# Side-chain requirements of a minibinder against trans-enoyl reductase FMN2

The binder covered a mostly helical surface of trans-enoyl reductase FMN2 from *Fusarium mangiferae*, where threonine, valine, alanine and tyrosine side chains lay alongside charged residues.

Target sequence: MKAMVSNASGGYCLNSAMPQPSPMPGMMLVRVEAVALNPYDTKVIEYGIITPEPYVGGCDFAGVVVAAGPGVTRFQPGDPVLSMHTRGGFAEYALAFEDMSCHIPKGMSYNEACSLGLGIGISGLALFQQPGLNLPLQHGQDLSDMTGNGRSNGYTNGHTNGHTNGHSKGEEEQKDPVIVLVAGGASASGTMATQLLKLAGYNPIVTCSPANNSLCESFGASACFDYNSTTCGADIRLHTDNSLAYVVDCVTNVATMTMCYEAIGTQGGTYIALDATANTVKYTRRDVRADWVMANTLLGEPCKLDGVYGRSSAPEHREFASHFFRLAERWLAEGKIRNHPLEIRTGGLESVDAGLQDLRDGVIRGKKLVVPLHVGA

Starting binder, 63 residues: DIFDLADFDLDEGISREEFKKLFKKFLEKQGEEFDERDFDQYTKDDKDILIILRLMIRNAKLR

Co-folded model of the target and the binder:
Amino acid sequence: MKAMVSNASGGYCLNSAMPQPSPMPGMMLVRVEAVALNPYDTKVIEYGIITPEPYVGGCDFAGVVVAAGPGVTRFQPGDPVLSMHTRGGFAEYALAFEDMSCHIPKGMSYNEACSLGLGIGISGLALFQQPGLNLPLQHGQDLSDMTGNGRSNGYTNGHTNGHTNGHSKGEEEQKDPVIVLVAGGASASGTMATQLLKLAGYNPIVTCSPANNSLCESFGASACFDYNSTTCGADIRLHTDNSLAYVVDCVTNVATMTMCYEAIGTQGGTYIALDATANTVKYTRRDVRADWVMANTLLGEPCKLDGVYGRSSAPEHREFASHFFRLAERWLAEGKIRNHPLEIRTGGLESVDAGLQDLRDGVIRGKKLVVPLHVGA
Amino acid sequence: DIFDLADFDLDEGISREEFKKLFKKFLEKQGEEFDERDFDQYTKDDKDILIILRLMIRNAKLR
């Protein structure tokens, strides 16, 4: 089969003679219709992959199930599916885990669907699991936070007054939704995190450029702050009445992490990034727990990447992914999750490397790159 | 010996080597180990040094 295989120069090259994979237990073989391009796809090469073996890249894809492995019960041949993985998506055929896949809802294209899997996984992990924010997430129909009119609700002092997680559930009077800052709200991860927070009954606020305020608001942000403003962190602190306790950072650089640290209230809080963080910033506030997450741990197996990207086995992350992708599938079917704005790159698999170079060069603005594999996809 | 961060004058500027020494002492007071690879990665740009230093000074004044 045709696939894009990693090379020593930090890119991908077409190989037309890759063996087609066979589905293992809990996996499906997917005929790939479209792939999304993510910064992760180049970072794994830049981090120095522990194994010298060439690998097929791509972590974000959609297509049609062509074979179901042993134990797969949710999907059958012919089903349209979107999936996340840590590899294999830049190919004509890819393996997908049943428990990190969703059915594509009626009316969603493969181009739209392929953009969702990684964002669902990494944002879910960052928001609702350890070592992320570990925010409570209710599965099922009983959401105690009924503040769908969140614009009329005042912002209150946050989580710090209640060191009593869950103990307040017996009072039926709900306070305003807990505010969570999404730094980089106009990024693909940022729009996903915003939506997931809103759906889970939280109050997302974001940083973005002013040109993206309407975009972020359309995904559920209740307020937008200009990250170019020298007072951004102070403005957020004022807006949150010095009570901000939860931050997810979808940008992960010194300037953004510093702004997030200024925004967190004087009681302290938790800062979670989607990539390795600066210890030079981390240690400037002892009252802030700073950590970061990576989607690789959702597989539940040891992550054999070099340096700070190495992880021991996390079977609890695999269990989380299994439940969270089912919840996300329901939200997708109900039309409650929307894709980030797309830029479609024509030319098939061979266009992947050029698209990834454009991501690295910073020439892509406010859009997620998608590559359809077939004419008319 | 005494980078009292609350009294530091940002207008005097700081070299990367001066900031490295200051930051090592800051970590020592916190009981944290200095990681040269992390420091080098996140202080490549002089703007990042100034951003981090301003945050450290602000936090010292608030305490």

Binder helix 4 lay along the target from Val254 to Glu262 and reached Thr284 and Arg285, while helices 2 and 3 covered the stretch from Ala276 to Arg286. All structures, and every judgement that binding rose, fell or held, were computed rather than measured. Each mutant was made from, and compared with, the best design up to that point, termed the reference.

## 1. F23Q and D48G

The predicted effect of F23Q with D48G was to reduce binding. In the starting binder, Phe23 rested against target Thr280 and Asp48 against target Val254. The mutant could not be placed reliably, so its contacts were unknown. Either losing an aromatic ring or putting flexible glycine into a helix could have been responsible.

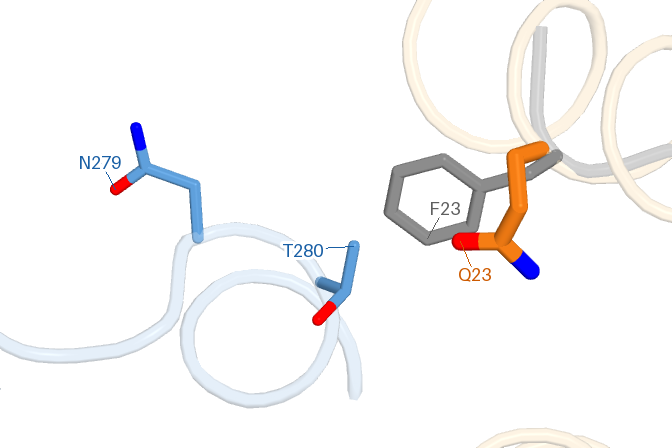
F23Q is overlaid on the earlier design's pose near target Asn279 and Thr280, with the old side chain gray, the new one orange and target residues blue. These views use one predicted model apiece and draw its polar contacts as dashes; the text follows the consensus of the predictions, so the two can differ.

## 2. Y42D

Y42D amounted to a large predicted improvement. Tyr42, on binder helix 3, had touched target Val254, Thr277 and Ala278 and hydrogen-bonded to the Ala276 backbone. Aspartate instead lay against Ala278 and Thr280, forming hydrogen bonds to the backbone of Asn279 and Thr280 and to the Thr280 side chain.

Asn279 and Thr280 began a target helix, where exposed backbone amides generally welcome a carboxylate, so the aspartate probably acted as a helix cap. This mutant became the reference.

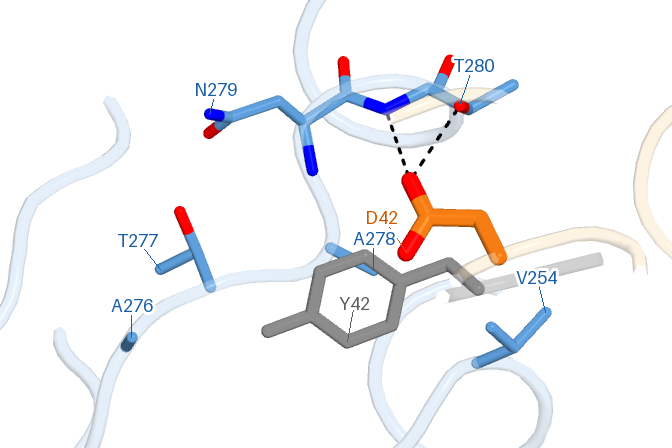
Y42D is shown with target Val254 and Ala276 through Thr280.

## 3. Q30W

In the Q30W mutant, the modelled interaction was weakened. Gln30, on binder helix 2, had touched target Arg286. Tryptophan kept that contact, reached Arg285 and added a hydrogen bond from its backbone to Arg286, while binder Leu55 lost contact with target Glu262. These contacts did not clearly explain the decline, and the change was dropped.

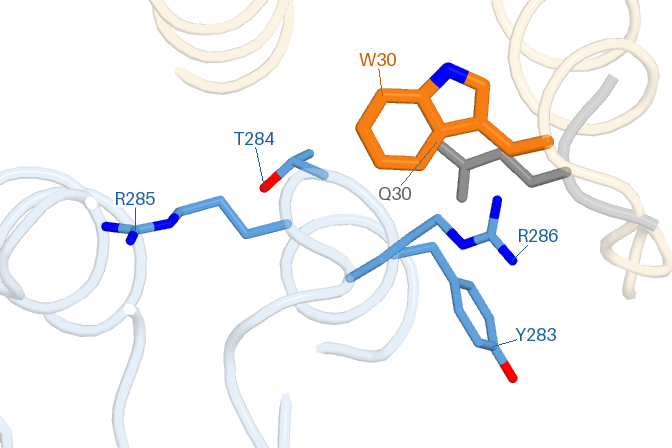
Q30W is shown beside target Tyr283 through Arg286.

## 4. F39A

Relative to the reference, F39A greatly weakened the computed association. Both phenylalanine and alanine only grazed target Thr280 from binder helix 3. The losses appeared on helix 4, where Ile52, Leu55 and Met56 parted from target Val281, Glu262 and Thr284, respectively. This suggested that the ring supported the binder's own fold, positioning other side chains. Phe39 was retained.

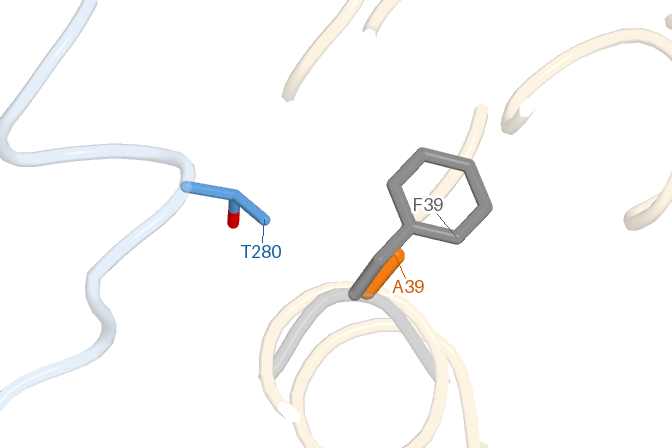
F39A is shown near target Thr280.

## 5. I51V and R58N

Modelled with the target, the mutant carrying I51V and R58N seemed no different as a binder. On helix 4, valine kept the contact of Ile51 with target Thr258 but lost Ala255. Arg58 had formed a salt bridge with target Glu262, which asparagine scarcely reached. Arg58 had also been close to target Arg237, so relief of repulsion may have offset that loss. The reference stood.

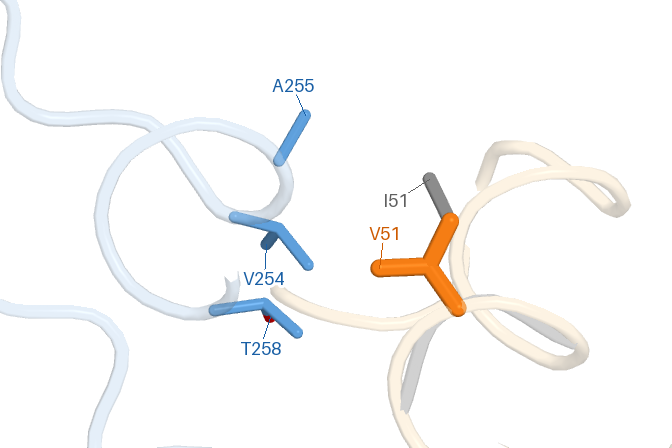
I51V is shown with target Val254, Ala255 and Thr258.

## 6. D42H and I51S

Together, D42H and I51S were predicted to reduce binding. Histidine touched target Val254 and Ala278 but lacked the aspartate's hydrogen bonds, and Ser51 kept Thr258 while losing Ala255. Binder Asp38 took up hydrogen bonds to the backbone of target Asn279 and Thr280 without rescuing the mutant. Loss of the Asp42 cap was a plausible cause, although the changes were not separated.

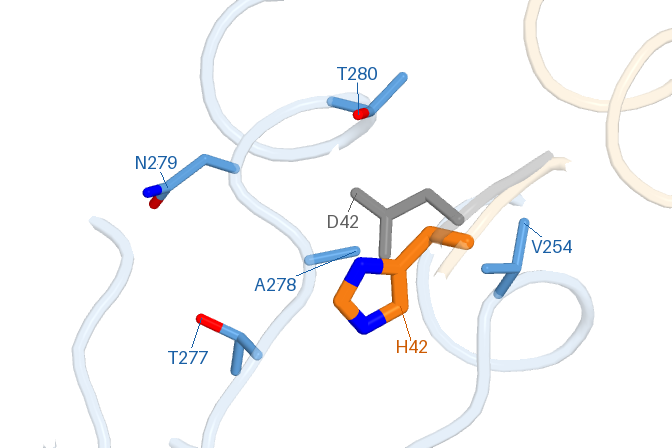
D42H is shown with target Val254 and Thr277 through Thr280.

## 7. F39T

F39T was a large predicted setback. Phe39 had only brushed target Thr280, yet with threonine no dependable complex emerged. Small, polar threonine, like alanine, presumably could not supply the ring's internal packing. Phenylalanine again stayed.

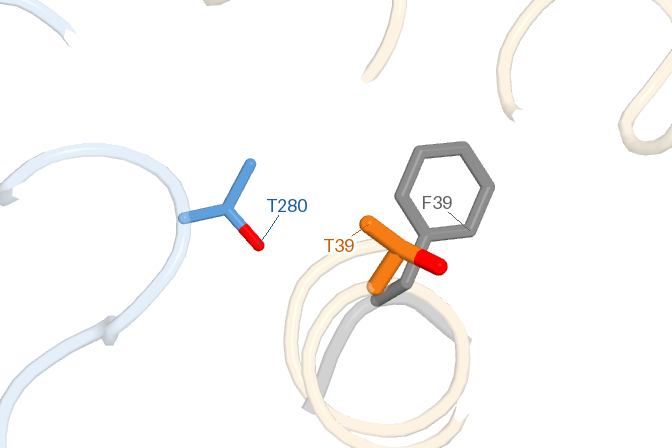
F39T is shown beside target Thr280.

## 8. I51T and R58S

With I51T and R58S, the modelled interaction was preserved. Binder Thr51 touched target Thr258 but no longer Ala255. Ser58 made no persistent target contact, giving up both the Glu262 salt bridge and the proximity to Arg237. These binder positions again appeared to tolerate smaller residues, though neither change was kept.

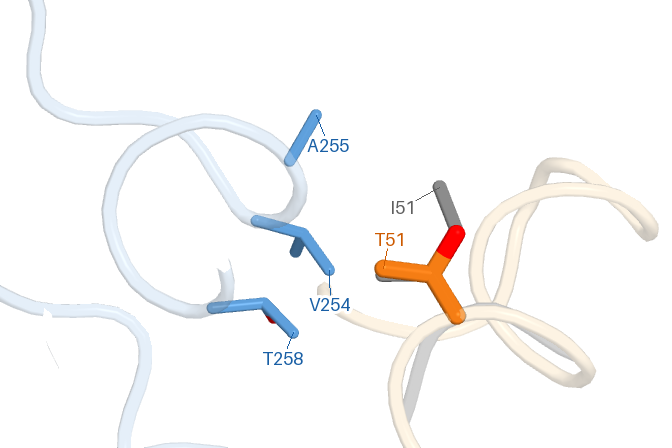
I51T is shown near target Val254, Ala255 and Thr258.

## 9. D38Y and N59E

Relative to the reference, D38Y with N59E sharply weakened the predicted association. On binder helix 3, tyrosine touched target Asn279 and Val308 but lost the hydrogen bond of Asp38 to Asn279. On helix 4, glutamate stayed against target Arg285, without a salt bridge, and lost the hydrogen bond of Asn59 to the Thr284 backbone. Added bulk at position 38 or a poorly compensated charge at 59 may have been costly. Both changes were discarded.

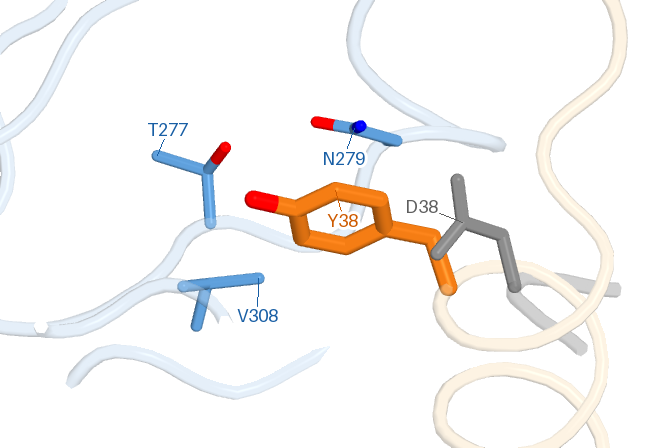
D38Y is shown with target Thr277, Asn279 and Val308.

## 10. L55F

In the modelled complex, the L55F mutant seemed to bind about as well as the reference. Leu55, on binder helix 4, sat among target Thr258, Tyr261, Glu262 and Thr284. Phenylalanine kept these neighbours and added Arg285, while binder Arg58 fitted less closely against Glu262. The site apparently accommodated a larger hydrophobic group without rewarding it, and leucine remained.

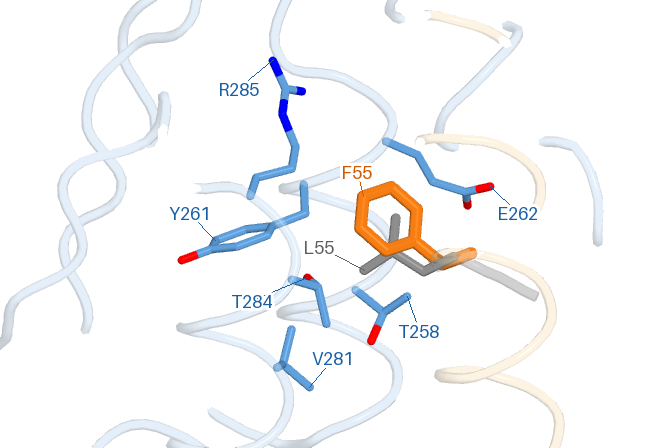
L55F is shown among target Thr258, Tyr261, Glu262, Val281, Thr284 and Arg285.

## 11. D42L and I52K

The computed effect of D42L with I52K was to reduce binding severely. No trustworthy placement was obtained, so any explanation rested on the old contacts. Leucine could not reproduce the side-chain hydrogen bonds of binder Asp42, and lysine brought a charge where Ile52 had nestled against target Val254, Thr280 and Val281. Either might have sufficed, and neither was kept.

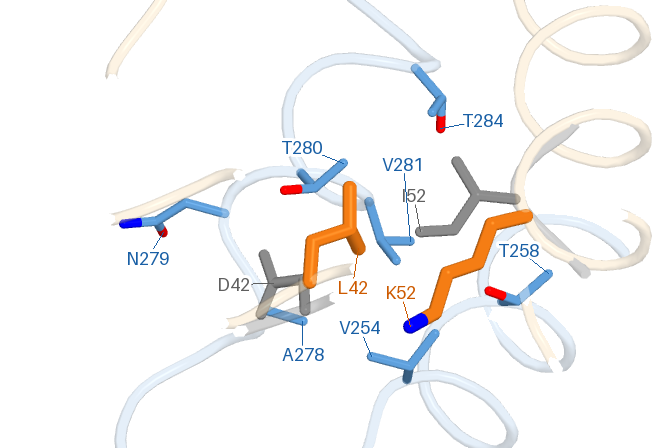
D42L and I52K are overlaid on the earlier design's pose near target Val254, Ala278, Asn279, Thr280 and Val281.

## 12. D38E and L62K

D38E with L62K was a predicted setback. Binder Glu38 preserved the hydrogen bond and contact with target Asn279. Leu62, near the end of helix 4, had hardly touched target Arg237, whereas lysine put a positive charge close to it. Repulsion was the more evident explanation, but a cost from the longer glutamate could not be excluded. The reference was unchanged.

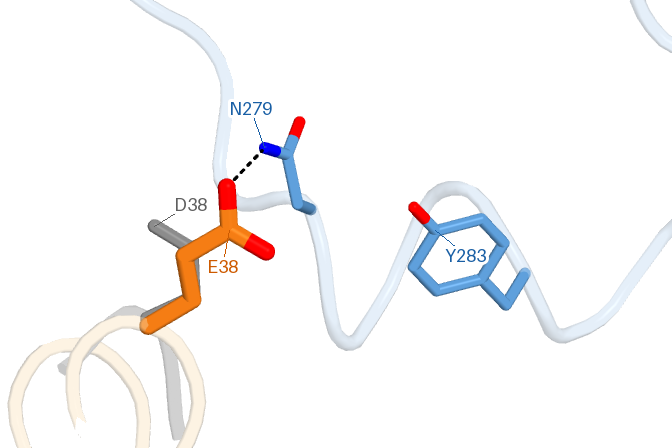
D38E is shown with target Asn279 and Tyr283.

## 13. D48Y

In the D48Y mutant, the computed interaction was preserved. Tyrosine, like aspartate, leaned on target Val254 from binder helix 4. Elsewhere, binder Ile51 lost target Ala255, and binder Arg63 approached the similarly charged target Arg285. The Val254 contact seemed to accept quite different side chains, and Asp48 was retained.

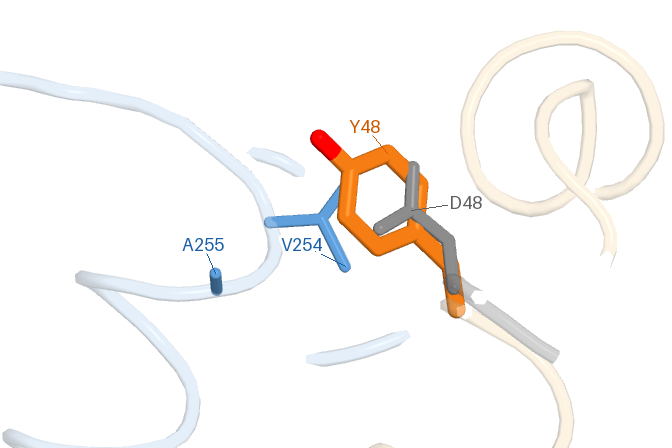
D48Y is shown beside target Val254 and Ala255.

## 14. I51S and N59L

Relative to the reference, I51S with N59L greatly strengthened the predicted association. Binder Ser51 kept target Thr258 and lost Ala255. Leu59 gave up the hydrogen bond to the target Thr284 backbone and settled against both Thr284 and Arg285. The binder also gained hydrogen bonds from the Asp38 backbone to target Thr280 and from Arg58 to the target Thr230 backbone, while Leu62 closed onto Arg237.

Leucine plausibly suited the threonine methyl group and the aliphatic stem of arginine. Earlier mutants with a smaller residue 51 had brought no gain, which pointed toward Leu59, but neither change was tested alone. Both entered the new reference.

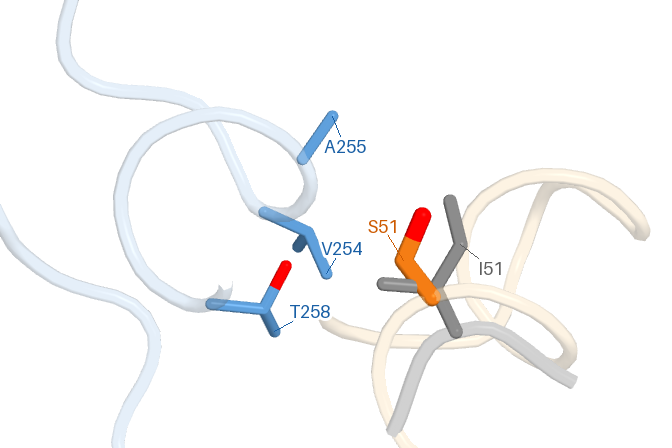
I51S is shown with target Val254, Ala255 and Thr258.

## 15. F26Y and R63Q

Modelled in complex, the mutant with F26Y and R63Q seemed neither a stronger nor a weaker binder. On helix 2, tyrosine kept the contact of Phe26 with target Thr284 and added a hydrogen bond to its backbone. The binder's terminal residue 63 had no lasting target contact in either form, and binder Glu32 gained packing against target Arg286. The new hydrogen bond may merely have replaced one to water. Neither change was adopted.

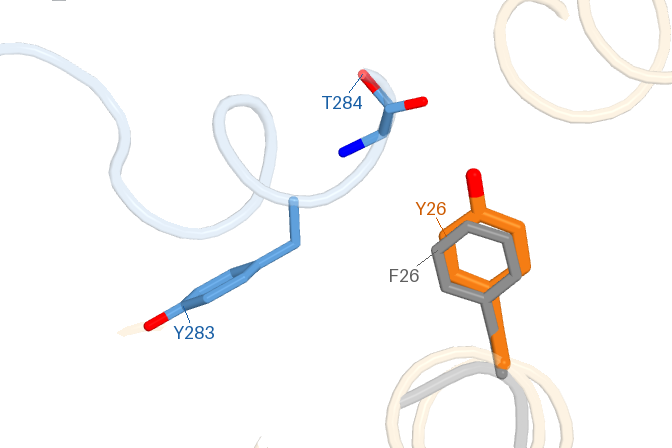
F26Y is shown near target Tyr283 and Thr284.

## The final design and the target's preferences

The best design was mutant 14, which carried Y42D, I51S and N59L. It was predicted to bind far better than the starting design, and its interface was modelled with confidence.

Final sequence: DIFDLADFDLDEGISREEFKKLFKKFLEKQGEEFDERDFDQDTKDDKDILSILRLMIRLAKLR

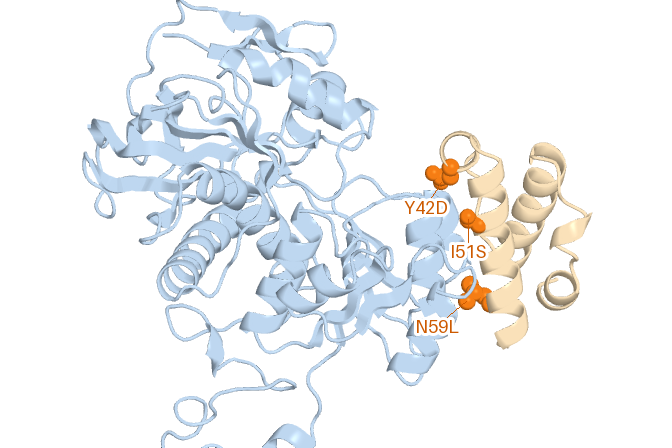
The final complex is shown with the target pale blue, the binder pale orange and side chains differing from the start as orange spheres.

The predictions most clearly favored aspartate at binder position 42, hydrogen-bonded to the helix start at target Asn279 and Thr280, with binder Asp38 alongside. They also favored a hydrophobic face on helix 4, where Ile52 met target Val254 and Val281, leucine or phenylalanine at 55 met Thr258 and Tyr261, and Met56 and Leu59 met Thr284. The benefit of Leu59 was seen only together with Ser51. On binder helix 2, Phe23, Phe26 and Leu27 covered target Thr280, Thr284 and Tyr283, while Phe39 on helix 3 appeared to provide structural support.

Binder positions 26, 48, 51, 58 and 63 tolerated some variation. The predictions disfavored small residues at 39 and tryptophan at 30. On the less certain evidence of paired changes, they also argued against replacing Phe23, Asp38 or Asp42, and against glycine at 48, lysine at 52 or 62, and glutamate at 59.